The target is a NodB homology domain-containing protein from Bacteroidota.

Target sequence: MRTLLIVMLTVFAFSSNAQFKWPNGTKAAVVFTYDDGLDCHLDVAVPQLDEFGLKGTFFCTGNSPSLYNRTEEWRAITTRGHELGNHTLFHPCDGAGRDWVKPEYDLRTYTPEQIVAELKTANTLLKAVDGKTDRSYGYTCSDYVAGGVDFTDSIKNMFVAARCDGPIPEAMNGYKTWKTPSYTSVDPDIKDLIAQVEEAKAKGTIVVFMFHSVGGGYLNTAADVHKKLLQYVSENSDDLYSDSFINVMKYVKENQ

Starting nanobody, numbered sequentially along the chain: DVQLVESGGGSVQAGGSLRLSCAASGRTLSVLAMAWFRQAPGKEREFVVAIDLIGGGASYADSVKGRFTISVDNAKDTVYLQMNSLKPEDTAVYYCAAGSWPSSRTERYHYWGLGTQVTVSS

Predicted complex (target, then binder):
Amino acid sequence: MRTLLIVMLTVFAFSSNAQFKWPNGTKAAVVFTYDDGLDCHLDVAVPQLDEFGLKGTFFCTGNSPSLYNRTEEWRAITTRGHELGNHTLFHPCDGAGRDWVKPEYDLRTYTPEQIVAELKTANTLLKAVDGKTDRSYGYTCSDYVAGGVDFTDSIKNMFVAARCDGPIPEAMNGYKTWKTPSYTSVDPDIKDLIAQVEEAKAKGTIVVFMFHSVGGGYLNTAADVHKKLLQYVSENSDDLYSDSFINVMKYVKENQ
Amino acid sequence: DVQLVESGGGSVQAGGSLRLSCAASGRTLSVLAMAWFRQAPGKEREFVVAIDLIGGGASYADSVKGRFTISVDNAKDTVYLQMNSLKPEDTAVYYCAAGSWPSSRTERYHYWGLGTQVTVSS
């Protein structure tokens, strides 16, 4: 007689784990990120994002001339939902095969303690700009090794998530929030960018765009191409979730 | 996704030459760097050369510098490795790799070919 009650209670457990789902029935996330803290980010990218009600994340180097010369404008975008992310102070990179990397900013000659200290200082600088304590990180040159040591574990308590590079993930199960893939391109056609959005949608996952210059400059995306991408994403908001990198990563971590 | 197919491997006597090719296909717009690595039996995969497909800059391992030359066919999404003055120590499986940034580190490449055997006899 008492054995029948135990059988009924065990059925509940097999249904408990959750397929990952994006908010409000959307099929994929699209995240717009911009590196180096450039004047064109303020002059082109932000006005276009604002036009379509979209949010971006701007990974600024602490020594950016734009951040120094236009600090109040950089602060102001954060009141409209855009994020400032940490991109180091001096943009150190692994200098192997990159003769433009100066010896004093070569990650091969850093210690792990040096990169952690630089990132802490960059967080202090950004807090002085926008008053925020939650922060995201963008690996410079997508490099995560300093002095021969992967420093990712040393920075996990300093950030919500960290953007790296790589292909659109196949699934959100096992998504690596401290080395997130991101899609980099140079002089893309709009069709190529839309194809990345559609791939993320087909997989049920995420595309994180890594832009540099918008509307002219290095590693460029043409201004009209960037605008058309934003228009496409805004017009497909029933299917596409978009927010700052930090907010999307908070969602991912809460719903994995 | 991106597929990488190596060809041009084979056997040659010391002092000879071979030319490897690696053809990239599929969604290659995110491929901004390509590299060659090699692996001899019982050894770790070792860096040979990387090239920045945007700027054209190349970086070679010291052991091959002056003997190996990487080049790009922009029309065909193909890189070539010209290997001259080959030595028995160059015997390995040669792998093509692709990613967004040039690097000497294997973990920085997201796409890999299946490899092509190069054998250099004394």
């Amino acid at each position: 007689m008492r054995t029948l009650l135990i059988v009924m209670l065990t059925v509940f457990a097999f249904s408990s784990n959750a397929q990952f789902k994006w908010p409000n029935g959307t099929k994929a996330a699209v995240v717009f990120t911009y590196d180096d803290g450039l004047d064109c980010h303020l002059d082109v990218a932000v006005p276009q994002l604002d036009e379509f009600g979209l949010k971006g994340t701007f990974f600024c180097t602490g020594n950016s001339p734009s951040l120094y010369n236009r600090t109040e404008e950089w602060r102001a975008i954060t009141t409209r939902g855009h994020e400032l992310g940490n991109h180091t102070l001096f943009h150190p990179c692994d200098g192997a095969g990159r003769d433009w990397v100066k010896p004093e900013y070569d990650l091969r000659t850093y210690t792990p303690e040096q990169i952690v200290a630089e990132l802490k200082t960059a967080n202090t600088l950004l807090k002085a700009v926008d008053g925020k304590t939650d922060r995201s990180y963008g690996y410079t040159c997508s490099d995560y090794v300093a002095g021969g040591v992967d420093f990712t574990d040393s920075i996990k308590n300093m950030f919500v998530a960290a953007r790296c590079d790589g292909p659109i993930p196949e699934a959100m199960n096992g998504y690596k929030t401290w080395k997130t893939p991101s899609y980099t391109s140079v002089d893309p056609d709009i069709k190529d960018l839309i194809a990345q959005v559609e791939e993320a949608k087909a997989k049920g996952t995420i595309v994180v765009f890594m832009f540099h210059s918008v509307g002219g400059g290095y590693l460029n995306t043409a201004a009209d191409v960037h605008k058309k991408l934003l228009q496409y994403v805004s017009e497909n908001s029933d299917d596409l979730y978009s927010d700052s990198f930090i907010n999307v990563m908070k969602y991912v971590k809460e719903n994995q | 996704d991106v597929q990488l197919v190596e060809s041009g491997g084979g056997s040659v006597q010391a002092g000879g030459s071979l030319r490897l090719s690696c053809a990239a296909s599929g969604r290659t717009l995110s491929v901004l760097a390509m590299a060659w690595f090699r692996q001899a039996p019982g050894k770790e995969r070792e860096f040979v050369v990387a090239i920045d497909l945007i700027g054209g800059g190349a970086s070679y391992a010291d052991s091959v510098k002056g003997r190996f030359t990487i080049s790009v066919d922009n029309a065909k999404d193909t890189v070539y490795l010209q290997m001259n003055s080959l030595k028995p120590e160059d015997t390995a499986v040669y792998y093509c790799a692709a990613g967004s940034w040039p690097s000497s580190r294997t973990e920085r490449y997201h796409y890999w070919g299946l490899g092509t055997q190069v054998t250099v006899s004394s």

All structures and binding outcomes here are computed predictions, not laboratory measurements.

The first candidate is R105K, in the binder's CDR3 loop. R105 forms a salt bridge with the target's D94 and rests against its V145. Once R105K is in the sequence, predicted affinity is much lower, and the model finds no convincing placement for the binder. Positive charge alone seems insufficient: lysine may lack the broad surface that arginine offers V145.

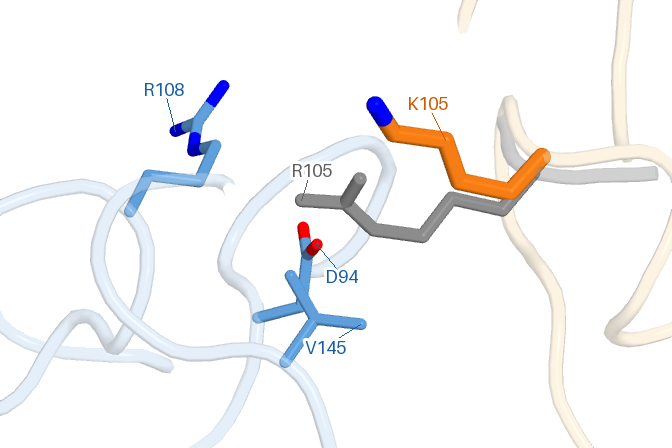
R105K beside the target's D94, R108 and V145, with the old side chain gray, the new one orange and target residues blue. Dashes in these pictures mark polar contacts in a single prediction; the text counts only contacts that most of the models share.

R105Y puts an aromatic ring in place of the same arginine, next to the target's D94 and V145. This binder is predicted to bind more strongly than the starting design and becomes the template. Y105 keeps the V145 contact without the salt bridge. Elsewhere, the binder's S59 and P102 gain contacts with the target's A96 and G97, while its L32 leaves T184. Covering V145 probably matters more here than pairing charges.

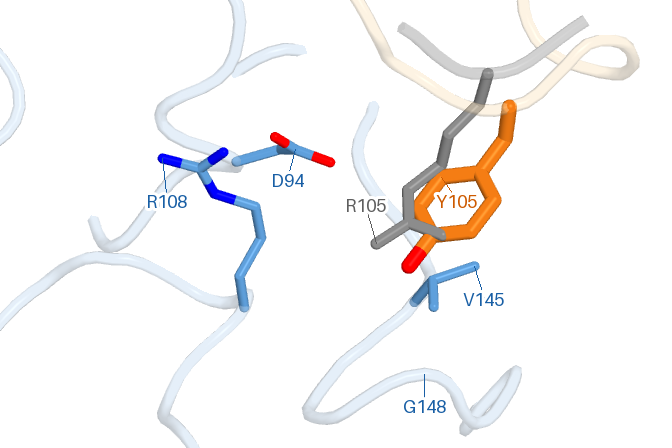
R105Y with the target's D94, R108, V145 and G148.

Next comes A58T in CDR2, where alanine only grazes the target's G97. The prediction is a neutral change, so the template keeps alanine. Threonine grazes G97 too, suggesting that this spot on the rim has room for a little more bulk but no use for it.

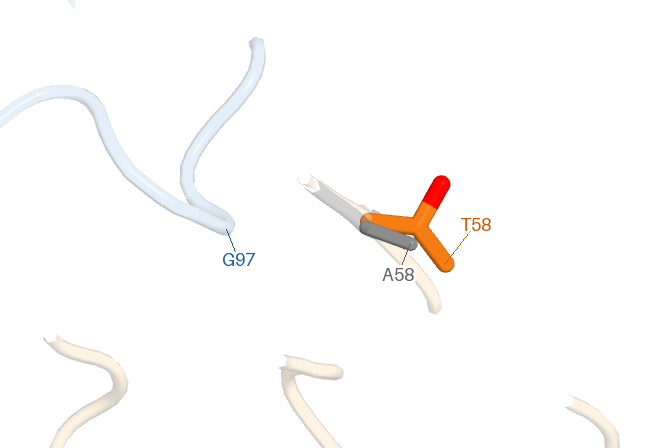
A58T near the target's G97.

Y105H swaps the tyrosine lying against the target's V145 for another aromatic residue. Introducing it sharply lowers predicted binding, and no reliable complex emerges. A ring alone is evidently not enough. Histidine is shorter than both tyrosine and arginine, so the position may need reach as well as a flat face.

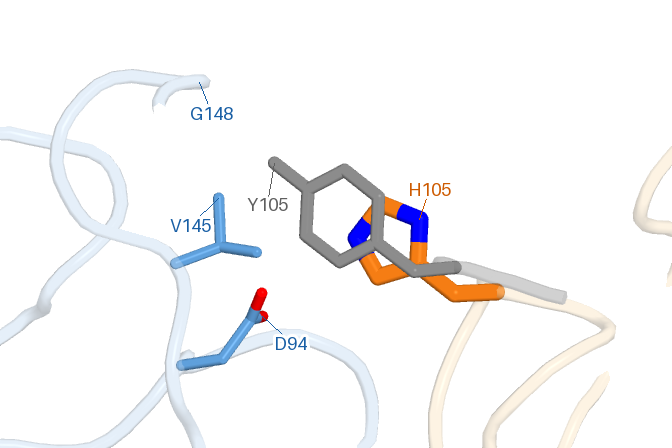
Y105H with the target's D94, V145 and G148.

In CDR1, L29T replaces a leucine that leans on the target's D192. With L29T in the sequence, predicted affinity is about the same, and leucine stays. Threonine still meets D192 and adds a hydrogen bond to the target's Y183. However, the binder's S59, W101 and P102 lose their packing against A96, D165 and G97, respectively, which may cancel the gain.

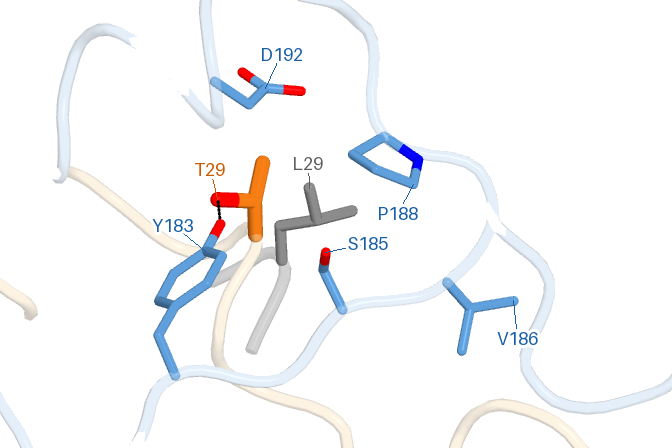
L29T among the target's Y183, S185, V186, P188 and D192.

L32Q, also in CDR1, changes a leucine that sits against the target's V186. This candidate is predicted to bind far more weakly than the template, and the model cannot settle on a bound arrangement. Leucine and valine make a natural hydrophobic pair, whereas glutamine's amide would probably give up water with no hydrogen-bonding partner to compensate.

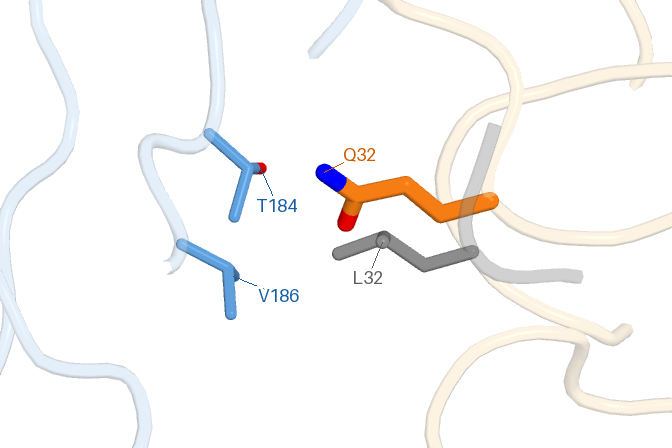
L32Q beside the target's T184 and V186.

R27N alters the CDR1 arginine that forms a salt bridge with E199, on a target helix. The predicted result is a setback. Asparagine only brushes the target's Q196 and E199. Being shorter and uncharged, it cannot reproduce the ion pair, which likely explains the loss.

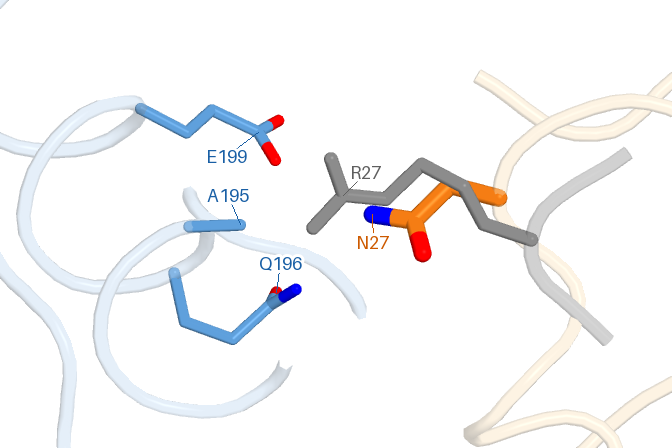
R27N near the target's A195, Q196 and E199.

W101V changes a CDR3 tryptophan that nestles among the target's C141, S142, D165, M210, H212 and L219, with hydrogen bonds to S142 and D165. Introducing valine greatly reduces predicted binding and leaves the binder without a dependable position. Valine is hydrophobic, but it is probably much too small to fill this space, and its side chain cannot hydrogen bond.

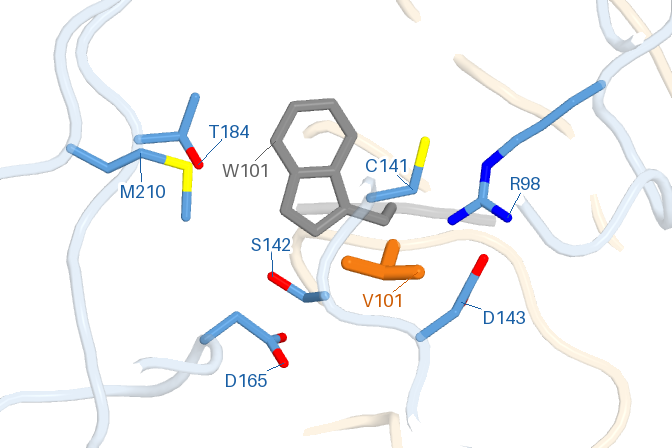
W101V with the target's R98, C141, S142, D143, D165, T184 and M210.

T106E puts a negative charge in CDR3, replacing a threonine that makes no lasting contact with the target. Once it is in the sequence, predicted affinity is higher, and the template now carries R105Y and T106E. The glutamate makes no lasting contact either, and the binder's P102 loses its packing against the target's G97. The contacts do not explain the gain; an effect on loop shape or overall charge is only a possibility.

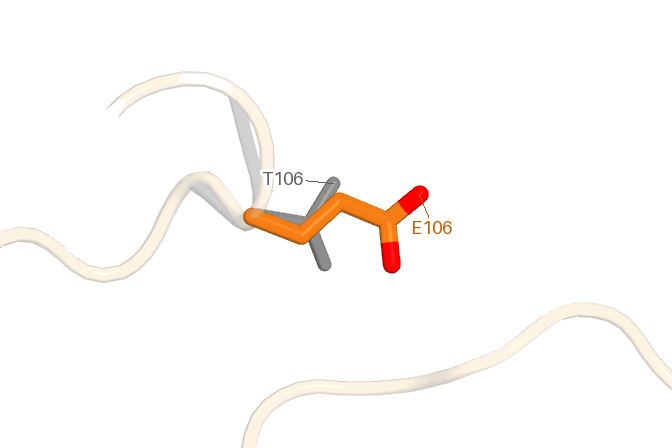
T106E, with no target residue close enough to be drawn.

Further along CDR3 is H110P. The histidine hydrogen bonds to the target's D165 and lies against G166 and P167. This binder is expected to bind much more weakly than the template, and no trustworthy complex is found. Proline cannot donate a hydrogen bond and also constrains the backbone, so lost contacts, a distorted loop or both could be responsible.

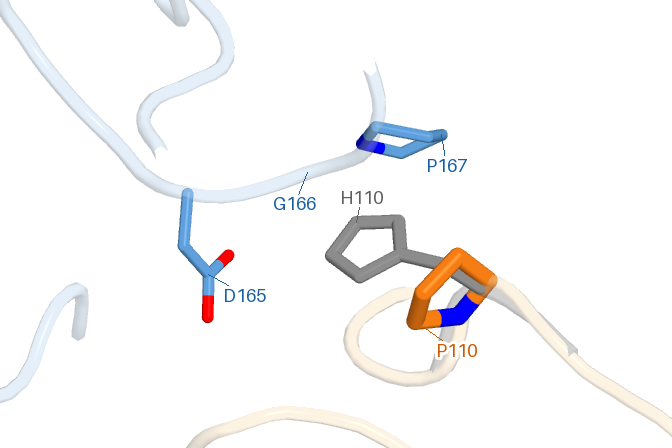
H110P beside the target's D165, G166 and P167.

Y111H changes the neighboring CDR3 tyrosine, which only skims the target's P167. In the prediction, it is a major setback. Histidine holds no steady contact with the target, while the binder's P102 regains G97. Such small shifts do not account for so large a drop. Tyrosine may help support the loop from within the nanobody.

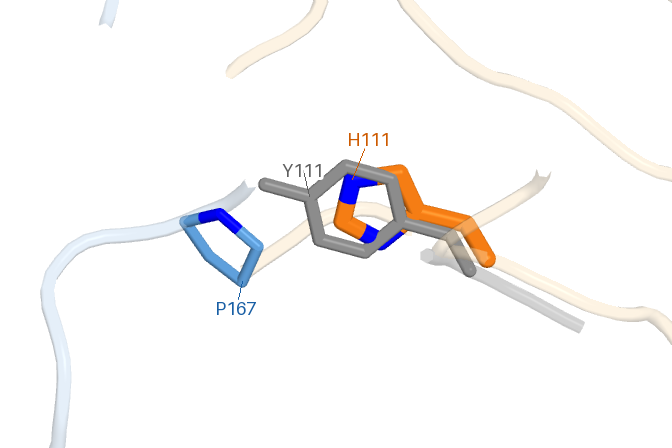
Y111H near the target's P167.

W101L returns to the tryptophan that reaches from the target's C141 and S142 to M210, H212 and L219, and hydrogen bonds to S142 and D165. Introducing leucine lowers predicted binding substantially. Of those partners, it keeps only C141. CDR1 loosens as well, with L29 leaving the target's S185 and P188, and L32 leaving V186. Together with the valine result, this suggests that the large indole ring both fills the site and steadies the rest of the interface.

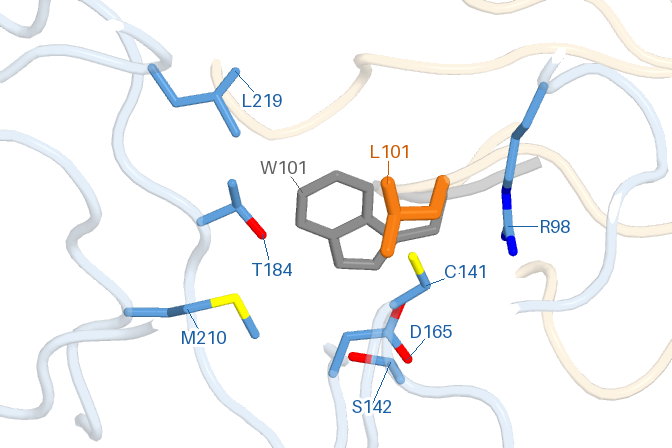
W101L with the target's R98, C141, S142, D165, T184, M210 and L219.

R108G removes a side chain from the binder's CDR3. This arginine forms salt bridges with the target's D143 and D165, hydrogen bonds to the backbone of C141 and S142, and presses against S142 and Y144, though it also lies near the like-charged R98. With R108G in place, predicted affinity is far lower, and the binding geometry is uncertain. Glycine offers nothing to this acidic patch, which is the likely cause.

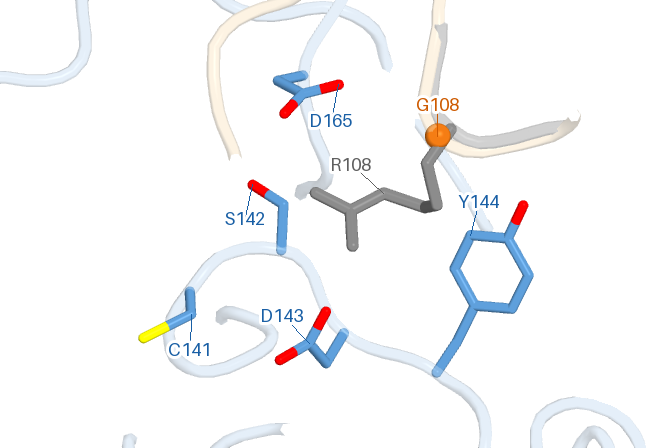
R108G laid onto the template's pose, with the target's C141, S142, D143, Y144 and D165.

Back in CDR1, S30V replaces a serine resting against the target's Y183. This candidate is predicted to bind more weakly than the template. Valine still touches Y183, but the binder's L29 loses the target's S185 and P188, and its I54 loses V186. The branched side chain may nudge the binder away from this target loop.

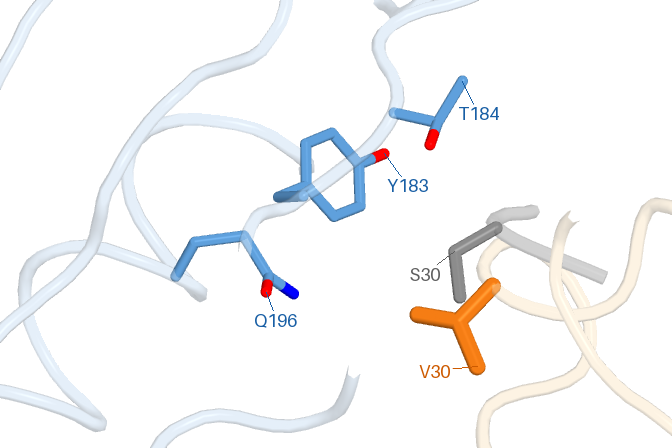
S30V with the target's Y183, T184 and Q196.

P102I changes a CDR3 proline that lies against the target's R98 and makes a backbone hydrogen bond to it. The predicted result is a large improvement, and I102 joins Y105 and E106 in the template. Isoleucine keeps both interactions with R98 and adds packing against the target's G97. The binder's W101 gives up C141, and its R108 is no longer close to the target's R98. Better packing, a freer backbone and less charge repulsion could each contribute.

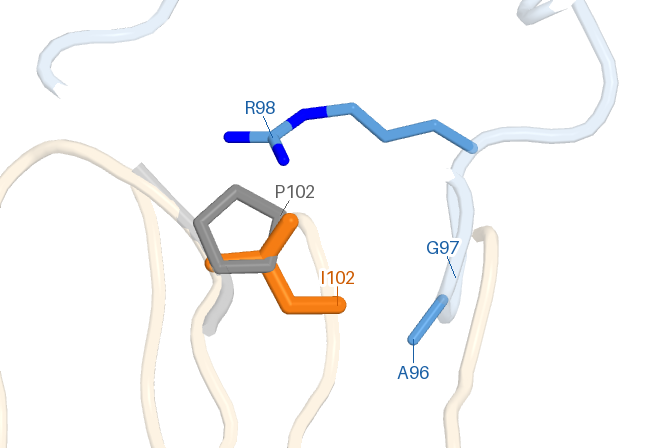
P102I beside the target's A96, G97 and R98.

R108S puts a small polar residue in place of the binder arginine that pairs with the target's D143 and D165 and contacts C141, S142 and Y144. Introducing it cuts predicted binding severely, and the model has no firm placement for the binder. Serine fares as glycine did, which suggests that this patch needs arginine's length and charge, and that a short hydroxyl side chain cannot stand in.

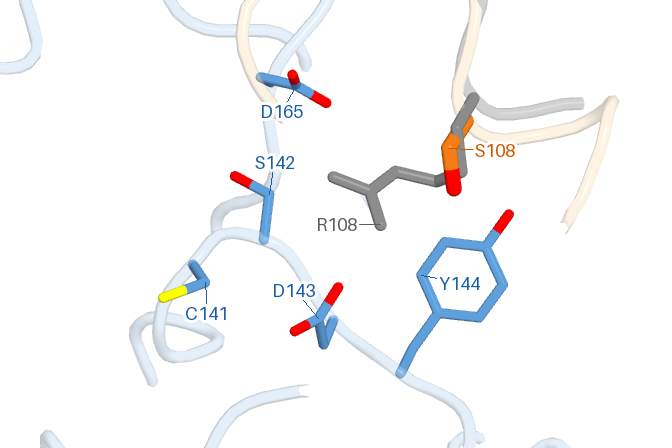
R108S with the target's C141, S142, D143, Y144 and D165.

The best design overall carries P102I, R105Y and T106E, all in CDR3. It is predicted to bind far better than the starting nanobody, with a confidently modelled interface.

Final sequence: DVQLVESGGGSVQAGGSLRLSCAASGRTLSVLAMAWFRQAPGKEREFVVAIDLIGGGASYADSVKGRFTISVDNAKDTVYLQMNSLKPEDTAVYYCAAGSWISSYEERYHYWGLGTQVTVSS

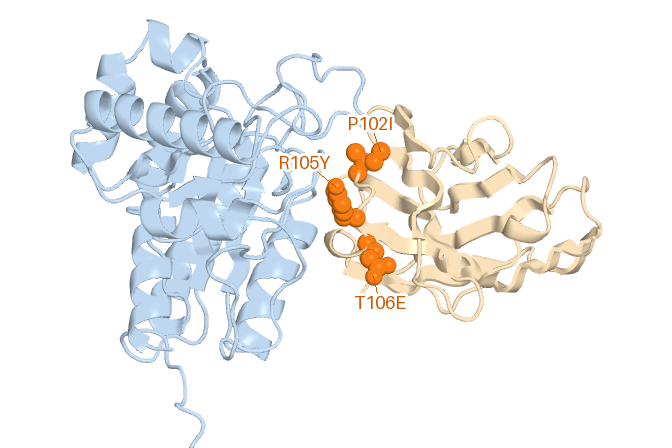
The final complex, with the target pale blue, the binder pale orange and the side chains that differ from the start as orange spheres.

For this target, the predictions favor an interface built around CDR3. They want tryptophan at binder position 101, filling the space by the target's S142, M210, H212 and L219, and arginine at 108, pairing with D143 and D165. Histidine at 110 supplies a hydrogen bond to D165. Isoleucine at 102 suits the target's G97 and R98, and tyrosine at 105 covers V145 without needing a charge. Glutamate at 106 and tyrosine at 111 are also favored, for reasons the contacts do not reveal.

In CDR1, the predictions favor arginine at 27 for the target's E199, a small serine at 30 beside Y183, and hydrophobic leucine at 32 against V186. Binder positions 29 and 58 accept threonine without benefit. The changes to avoid are smaller side chains at 101 and 108, lysine or histidine at 105, proline at 110, histidine at 111, glutamine at 32, valine at 30 and loss of the charge at 27.